# Antibody Fv substitutions against a GNAT family acetyltransferase

Target, an acetyltransferase (GNAT) family protein from Roseobacteraceae: MLVYNPNLTEILPLFRGLHNFHVCLSPHVYHAEGTDAELLLHLQELRDEGAVIYAIDAGWGLVAYLLAYAEETSGDAFRRAASRMTIDHLYIAPTHRGRGLGHQLIAALEADMRAKGGSHWRVGQDATNVSATEFYVAVGARRRVLFLEKRLYPS

Starting Fv, numbered sequentially along each chain: VH: QVQLEQSGAEVKKPGSSVKVSCKASGPPENYGAVSWVRQAPGQGLEWMGRIFPYRGVTNYAQKFQGRVTFTADKSTATSYMELRSLKSEDTAVYYCARFDREKNSRGLGVWGLGTTVTVSS VL: DIVMTQSPLSLPVIPGEPASISCRSSQSLLNLFGDTFLDWYLQKPGQSPQLLIYLASDRFSGVPDRFSGSGSGTDFTLTISRVEAEDVGVYYCLQSQRNTPWTFGGGTKLEIK

Predicted starting complex, target first:
């Protein structure tokens, strides 16, 4: 069942799962030492900044969520004005993958965008996260911007 | 009810700097993002910016970019605003403010009492 | 920056009568989730500001129901259905959109005639 803006304490186990995945994928960027209290306060700060959450309730708890921001940009001498959403988090519990839950979350976001006149959504993705990239391409996203990194010192 | 306790009034000379503190009292989960707002004598409210201690993000209003620094000490639940290169027009009451987490509202529901900073010769 | 324009600058009222304060933004404050990040604050003489209304129309806890907010897009109104003597002070709107500096309106001083 789709739930809008659930209690953050219900999101926290999924956010821990997402964070643990990122630590495994990019240990030079993420560390695993944050307490549950610190992660909860991090989520609270995202909500304070206007993030919204779509989640899926399996009846006994939340099993997936999408966290996003709305962005309005003004045009200038060379850029068009834009009205878009940025996906910051998308996570599906391992026990519920392969059931179309990611597609349901994206569909909910897109429905709200169509109702409000939004033009596009975007997501940043670690280049080594192939499965997330394949998912976003499958729902119709296309690569637009590449960020390249050169580290100056080995760690 | 969480309250914000601000440091006392300051008298400063032009060209110096001031550091105002804002300490959250109450449960640790009430410490978090803080906005800084100032009000010159007889004038309206002016938002200076905000700090997110747990995301590690700081946003400054353009007017103050380069002159102001917000910092936070999570262990003492205290946020700081430092304004440098003070001018007489920086004479104002400086408030810290945040969302009221107990009332789960999306607005600046909790305000400090303000810190008067006077910049004069 | 988003400019917030309040009117009137000064509003003398008789207790028991209604009052309306206008706030106009230089660009739409409606986001794609349908939220409008527009707050109203009252600063009573000698006090810190206090929140009245957030999200354009949501009344903050403890605020009397004679206060209401309305409007969307660029035009917003704070309405006081029956002004009481304790309502005197300066009223400010604030826009708090993500990705822009937050900006206050210039204020509206409500006075008893």
């Amino acid at each position: 069942m789709l739930v809008y803006n659930p209690n953050l304490t219900e999101i926290l186990p999924l956010f821990r799962g997402l964070h643990n995945f990122h630590v495994c994928l990019s240990p030079h960027v993420y560390h695993a030492e944050g307490t549950d209290a610190e992660l909860l306060l991090h989520l609270q700060e995202l909500r304070d900044e206007g993030a919204v959450i779509y989640a899926i309730d399996a009846g006994w708890g939340l099993v997936a969520y999408l966290l996003a921001y709305a962005e309005e940009t003004s045009g200038d001498a060379f850029r068009r004005a834009a009205s878009r959403m940025t996906i910051d988090h998308l996570y599906i519990a391992p026990t519920h993958r392969g059931r179309g839950l990611g597609h349901q979350l994206i569909a909910a976001l897109e429905a709200d965008m169509r109702a409000k006149g939004g033009s596009h959504w975007r997501v940043g993705q670690d280049a080594t996260n192939v499965s997330a990239t394949e998912f976003y391409v499958a729902v119709g996203a296309r690569r637009r911007v590449l960020f390249l990194e050169k580290r100056l010192y080995p760690s | 009810q969480v309250q914000l306790e601000q440091s006392g009034a300051e008298v400063k000379k032009p060209g110096s700097s001031v550091k105002v503190s804002c300490k959250a009292s109450g449960p640790p989960e009430n410490y978090g993002a803080v906005s800084w707002v100032r009000q010159a004598p007889g004038q309206g409210l002016e938002w200076m910016g905000r700090i997110f201690p747990y995301r590690g993000v700081t946003n400054y209003a353009q007017k103050f970019q380069g002159r102001v620094t917000f910092t936070a000490d999570k262990s003492t639940a205290t946020s700081y605003m430092e304004l440098r290169s003070l001018k007489s027009e920086d004479t104002a009451v400086y408030y810290c403010a945040r969302f009221d987490r107990e009332k789960n509202s999306r607005g600046l529901g909790v305000w400090g009492l303000g810190t008067t900073v006077t910049v004069s010769s | 920056d988003i400019v917030m324009t309040q009117s009137p600058l000064s509003l003398p009222v008789i207790p028991g009568e209604p009052a309306s304060i206008s706030c106009r933004s230089s660009q739409s404050l409606l986001n794609l989730f349908g939220d409008t990040f527009l707050d109203w604050y009252l600063q009573k003489p000698g006090q810190s500001p206090q929140l009245l209304i957030y999200l354009a129309s949501d009344r903050f806890s403890g605020v009397p129901d004679r206060f209401s907010g309305s409007g969307s897009g660029t035009d917003f109104t704070l309405t006081i259905s029956r002004v009481e003597a304790e309502d005197v002070g300066v009223y400010y709107c604030l826009q708090s959109q993500r990705n822009t500096p937050w900006t206050f309106g210039g204020g509206t001083k409500l006075e008893i005639k």

All structures and outcomes below were computational predictions, and none was confirmed by experiment.

Trial 1. The starting Fv, as the first template, received heavy-chain P28N and P53V and light-chain R98F and N99I. The arginine had formed salt bridges with target E49 and E71, while the other three only grazed the target. The substitutions were predicted to render the Fv far less potent at binding than the template. No reliable pose emerged, so the contacts could not explain the loss.

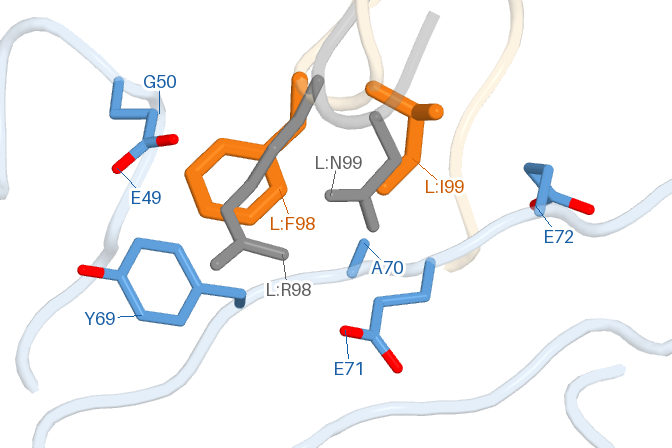
Light-chain R98F and N99I overlaid on the earlier pose near target E49, Y69 and E71, with old side chains gray, new ones orange and target residues blue. These views use one predicted model apiece and draw its polar contacts as dashes; the text goes by what most predictions agree on, which may be fewer bonds.

Trial 2. Heavy-chain P28G, R101Y and R106Q were combined with light-chain L32W. Both arginines had bonded to target D48, the proline had brushed L41, and the leucine had rested against target R84, M85, K116 and G118. Modelling indicated essentially unaltered binding, and the template was kept. In a shifted pose, the tyrosine hydrogen-bonded to target D48 and the tryptophan covered a wider patch, possibly offsetting lost salt bridges.

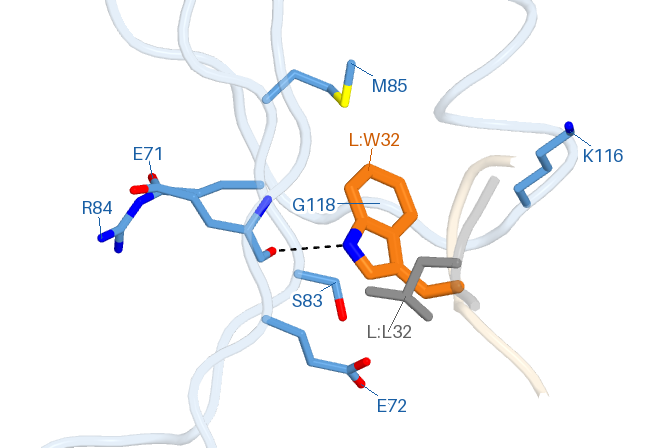
Light-chain L32W near target S83, R84, M85 and K116, with the old binder overlaid on the new pose.

Trial 3. Heavy-chain R50Q accompanied light-chain F33G, F37L and R98F. Both arginines had paired with target E49. Light-chain F33 had covered a largely hydrophobic target patch including V52, M85 and L109, and light-chain F37 had grazed target G50. The variant showed approximate parity in predicted affinity with the template, which stayed. The glycine backbone hydrogen-bonded to target Y4, and the new phenylalanine lay against target E49 and G50. The contacts did not explain why so much could be removed at no net cost.

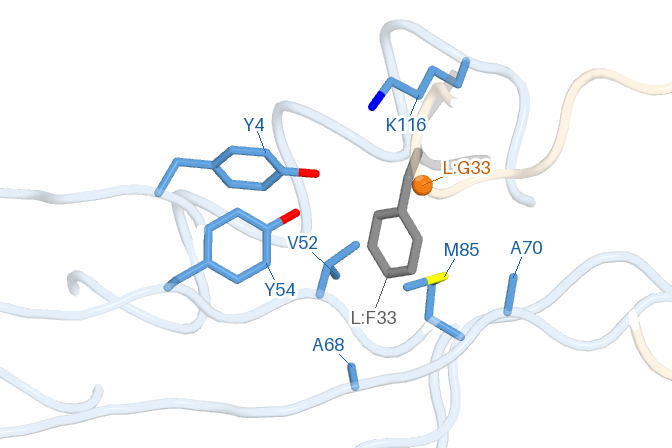
Light-chain F33G near target Y4, V52 and M85.

Trial 4. The substitutions were heavy-chain F52R, F99H and R101N and light-chain N99K. Heavy-chain F52 had lain against target E45 and E49, heavy-chain F99 and R101 had met target D48, and the asparagine had brushed target E71. The set was computed to be strongly affinity-reducing, with no dependable pose. Placing new basic residues near target acids apparently could not replace the original packing and pairing.

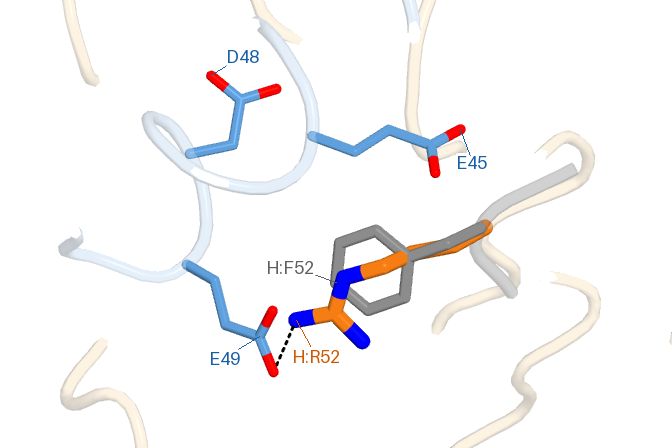
Heavy-chain F52R near target E45, D48 and E49.

Trial 5. Heavy-chain A33P, R55L and R106L came with light-chain F33V, at the hydrophobic patch. The alanine had grazed target E45 and D48, heavy-chain R55 had paired with target E49, and heavy-chain R106 had bonded to the target D48 backbone. With these substitutions, the Fv was predicted to bind more tightly, and it became the template. The proline packed against target E45 and D48, the valine retained target V52 and M85, and both arginine side-chain bonds vanished. A stiffer heavy-chain loop or a better fit at the patch may have outweighed those losses.

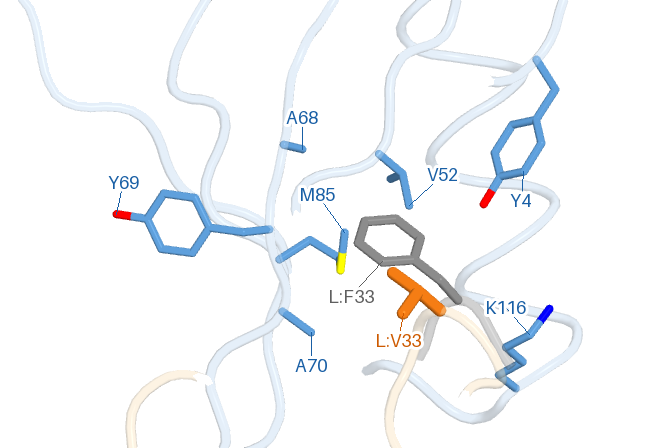
Light-chain F33V near target V52, A70 and M85.

Trial 6. Heavy-chain E29Q, F52I and F99D were tried with light-chain L32I. The glutamate had brushed target L41, the phenylalanines had covered target E45, D48 and E49, and the leucine had sat by target M85. In the prediction, this rendered the Fv a far less potent binder than the template. No trustworthy pose resulted, but repulsion between the new aspartate and target D48 was one plausible contributor.

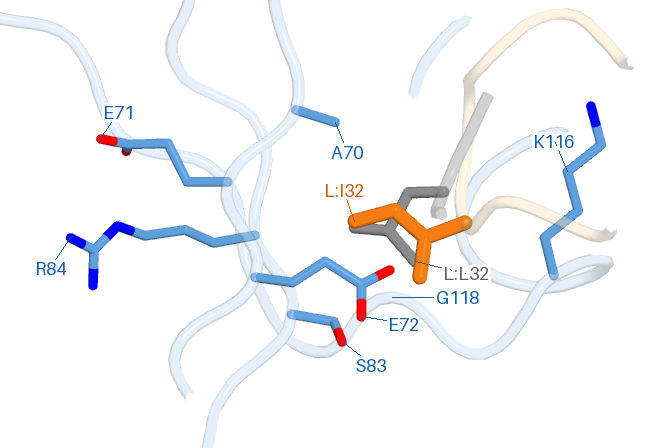
Light-chain L32I near target R84, K116 and G118.

Trial 7. Heavy-chain R50Y and P53K joined light-chain N31T and R98Y. Both arginines had contacted target E49, the heavy-chain one through a salt bridge, while the other two residues made only marginal contact. The model output was severely impaired binding, without a reliable pose. Both arginines had been replaced without net loss in trial 3, so their charge alone seemed an insufficient explanation.

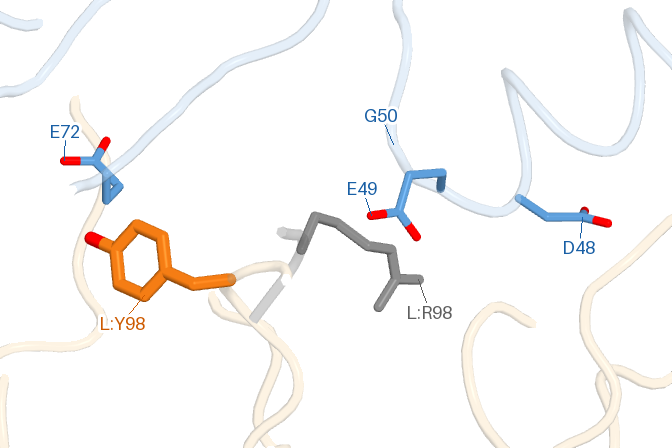
Light-chain R98Y overlaid on the earlier pose near target D48, E49 and G50.

Trial 8. The template received heavy-chain F52H, Y54A and R101I and light-chain V33D. The three heavy-chain residues had lined the target helix from E38 to E49, and the valine had touched target V52 and M85. The Fv showed a large loss in predicted affinity and could not be placed with confidence. Reduced aromatic packing and a charge at a hydrophobic patch were both possible causes.

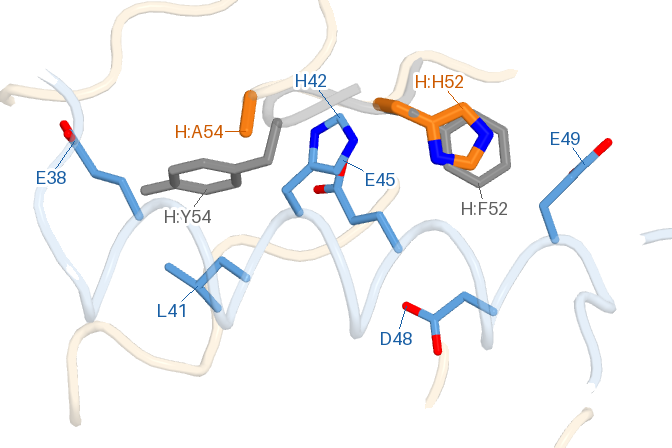
Heavy-chain Y54A and F52H overlaid on the earlier pose near target E38, L41, E45 and E49.

Trial 9. Heavy-chain R101N was paired with light-chain L32D. The arginine had lain along target Q44 and formed a salt bridge with D48, and the leucine had contacted target R84, M85, K116 and G118. The pair was modelled as sharply affinity-reducing, and no credible pose remained. Despite the basic residues nearby, aspartate may have been a poor replacement for nonpolar packing, although its effect was not separated from the arginine's removal.

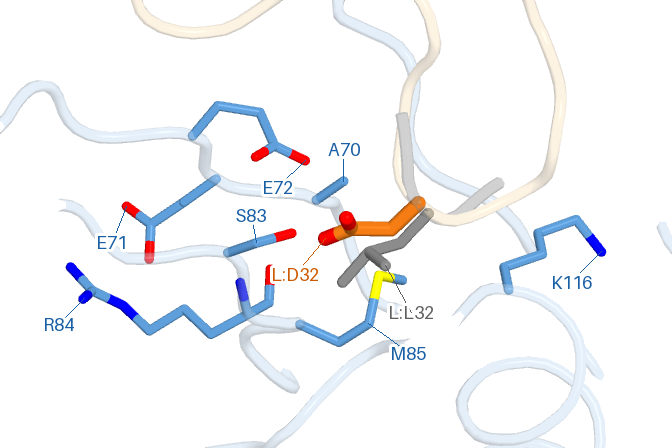
Light-chain L32D overlaid on the earlier pose near target R84, M85 and K116.

Trial 10. Heavy-chain F52Q, Y54L, L55F and F99L changed residues that had packed along the target helix, including L41, E45, L46 and D48. Once they were made, the Fv was expected to bind far more loosely. The pose was uncertain, but losing three aromatic rings plausibly removed broad surfaces on which the helix side chains had rested.

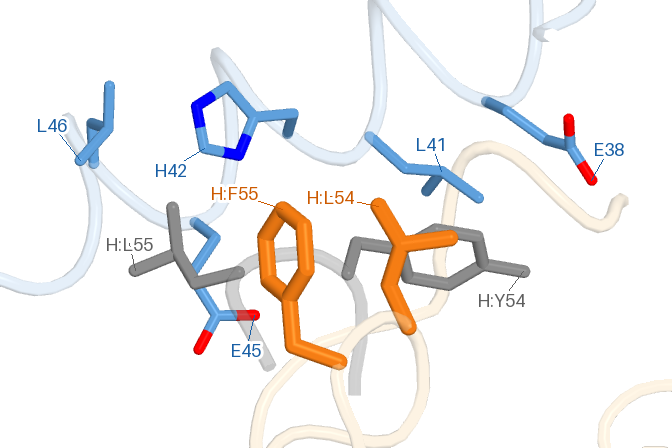
Heavy-chain Y54L and L55F near target L41, H42, E45 and L46.

Trial 11. Heavy-chain L55R and L106R restored two starting residues. The first leucine had touched target H42, E45 and L46, and the second had no persistent contact. The pair was predicted to render the Fv more potent at binding and was carried forward. Heavy-chain R55 added salt bridges to target E45 and E49, heavy-chain R106 bonded to the target D48 backbone, and light-chain R98 regained its salt bridges. Charge complementarity probably helped. The new template's advantage over the start therefore lay in heavy-chain A33P, light-chain F33V or both.

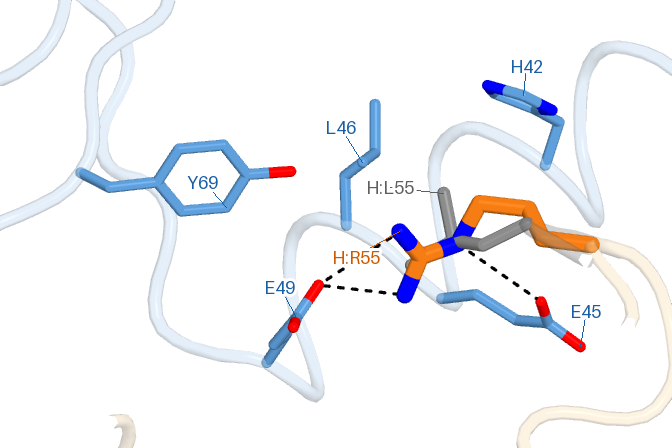
Heavy-chain L55R near target H42, E45, L46 and E49.

Trial 12. Heavy-chain V34A was combined with light-chain N99P. The valine had made no lasting target contact, and the asparagine had leaned on target E71. The pair was computed to be affinity-enhancing and entered the template. The proline packed against target T73, and heavy-chain Y54 regained a backbone hydrogen bond with target H42. The alanine still made no lasting contact, so part of the gain may have come indirectly, through loop shape.

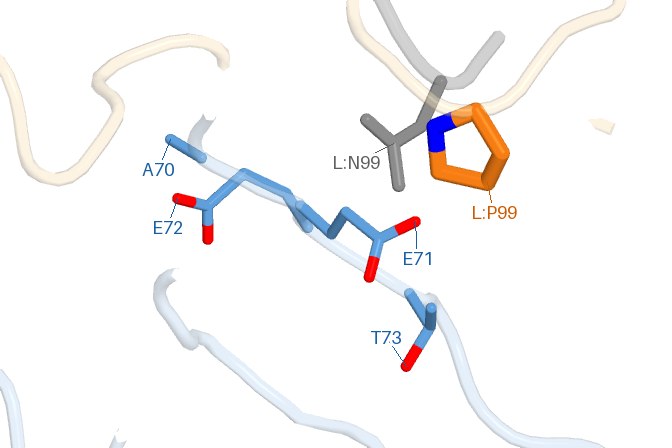
Light-chain N99P near target E71, E72 and T73.

Trial 13. Heavy-chain F52L, P53Q and Y54R came with light-chain P99G. The aromatics had covered the target helix, the proline between them had grazed target E45, and the light-chain proline had touched target T73. So altered, the Fv was predicted to bind much more loosely. The leucine kept the same partners, but the arginine lacked the tyrosine's backbone hydrogen bonds and its contact with target E38, and heavy-chain R55 lost its bridge to target E49. Removing two prolines may also have loosened the loops.

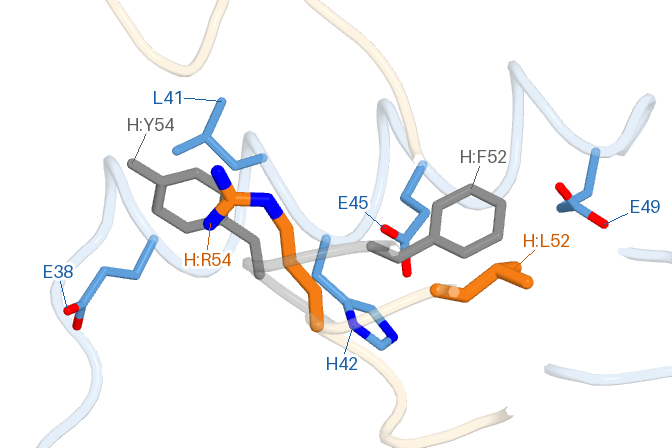
Heavy-chain Y54R and F52L near target E38, L41, E45 and E49.

Trial 14. Light-chain L32Q and F37H replaced a leucine that had lain against target R84, M85, K116 and G118 and a phenylalanine that had skimmed target G50. As modelled, they rendered the Fv far less potent at binding than the template. The glutamine hydrogen-bonded to target S83 and S119 but lost the contacts with target E72 and K116, and the histidine made no stable contact. The new bonds may not have repaid the cost of taking a polar group out of water.

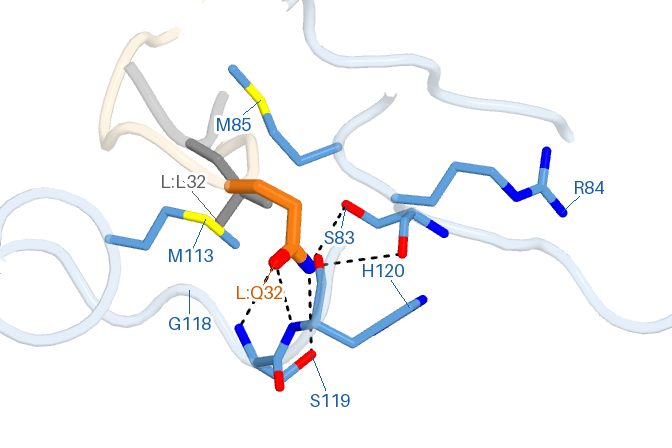
Light-chain L32Q near target S83, M85 and S119.

Trial 15. Light-chain V33S and R98F were made together. The valine had touched target V52 and M85, and the arginine had bridged target E49 and E71 and hydrogen-bonded to Y69 and E72. The model indicated greatly impaired binding. The serine barely reached the patch, the phenylalanine only packed against target E49 and G50, and heavy-chain R50 also lost its salt bridge. Similar substitutions had been tolerated in trial 3, so their cost probably depended on the rest of the design.

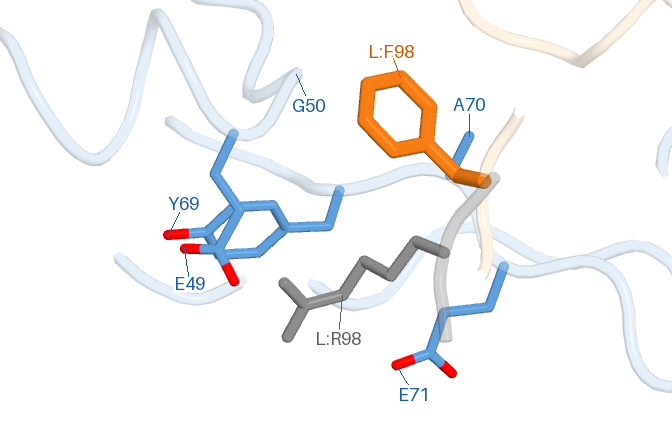
Light-chain R98F near target E49, Y69 and E71.

Trial 16. Heavy-chain Y54T accompanied light-chain V33Y. The old tyrosine had packed against target E38, L41 and E45, and the valine against target V52 and M85. The Fv showed a loss in predicted affinity relative to the template. The threonine hydrogen-bonded to target E45 but did not reach E38. The new tyrosine hydrogen-bonded to the target's own Y54, while neighbouring light-chain N31 and L32 lost contacts, suggesting that the ring displaced its loop.

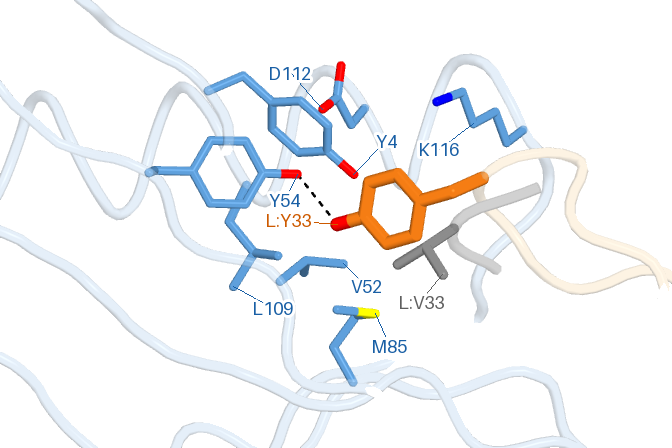
Light-chain V33Y near target Y4, V52, Y54 and M85.

Trial 17. Heavy-chain E29L was combined with light-chain L30M, L32F and V33L. The first two positions had made only glancing contact, and the last two had both touched target M85. The set was predicted to be affinity-reducing. Heavy-chain L29 gained packing against target L40 and L41 and the phenylalanine spread more widely, but light-chain L33 traded target V52 and M85 for A70. Enlarging adjacent side chains may have crowded the loop.

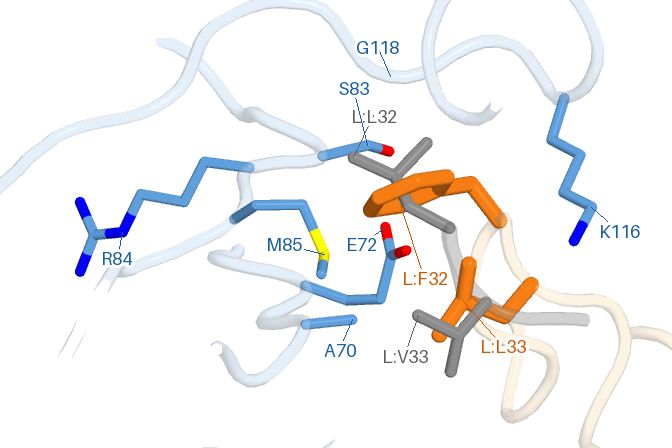
Light-chain L32F and V33L near target A70, R84, M85 and K116.

The best design was the template from trial 12, predicted to bind far better than the start. It carried heavy-chain A33P and V34A and light-chain F33V and N99P.

Final Fv: VH: QVQLEQSGAEVKKPGSSVKVSCKASGPPENYGPASWVRQAPGQGLEWMGRIFPYRGVTNYAQKFQGRVTFTADKSTATSYMELRSLKSEDTAVYYCARFDREKNSRGLGVWGLGTTVTVSS VL: DIVMTQSPLSLPVIPGEPASISCRSSQSLLNLVGDTFLDWYLQKPGQSPQLLIYLASDRFSGVPDRFSGSGSGTDFTLTISRVEAEDVGVYYCLQSQRPTPWTFGGGTKLEIK

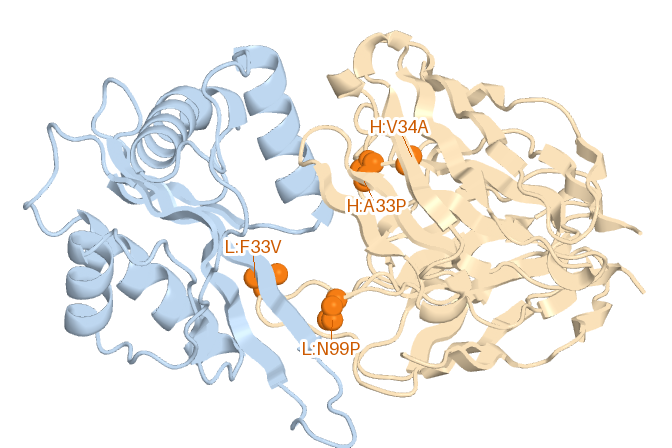
The final complex, with the target pale blue, the binder pale orange and side chains that differ from the start as orange spheres.

On the target's acidic helix, the predictions favored aromatic packing flanked by arginines. Heavy-chain F52, Y54 and F99 supplied the rings, heavy-chain R50 and R55 paired with target E49, and heavy-chain R101 and R106 held target D48. Every variant that replaced one of those rings fared worse, although none was changed alone. Some arginine replacements were tolerated in combination, but restoring heavy-chain R55 and R106 together helped.

In the light chain, the predictions favored nonpolar L32 and compact V33 around target M85, and R98 between target E49 and E71. Prolines at heavy-chain 33 and light-chain 99, and alanine at heavy-chain 34, belonged to favorable combinations. On the improved templates, the predictions disfavored sets that put polar, acidic or bulkier residues at light-chain 32 or 33, even when these added hydrogen bonds or packing.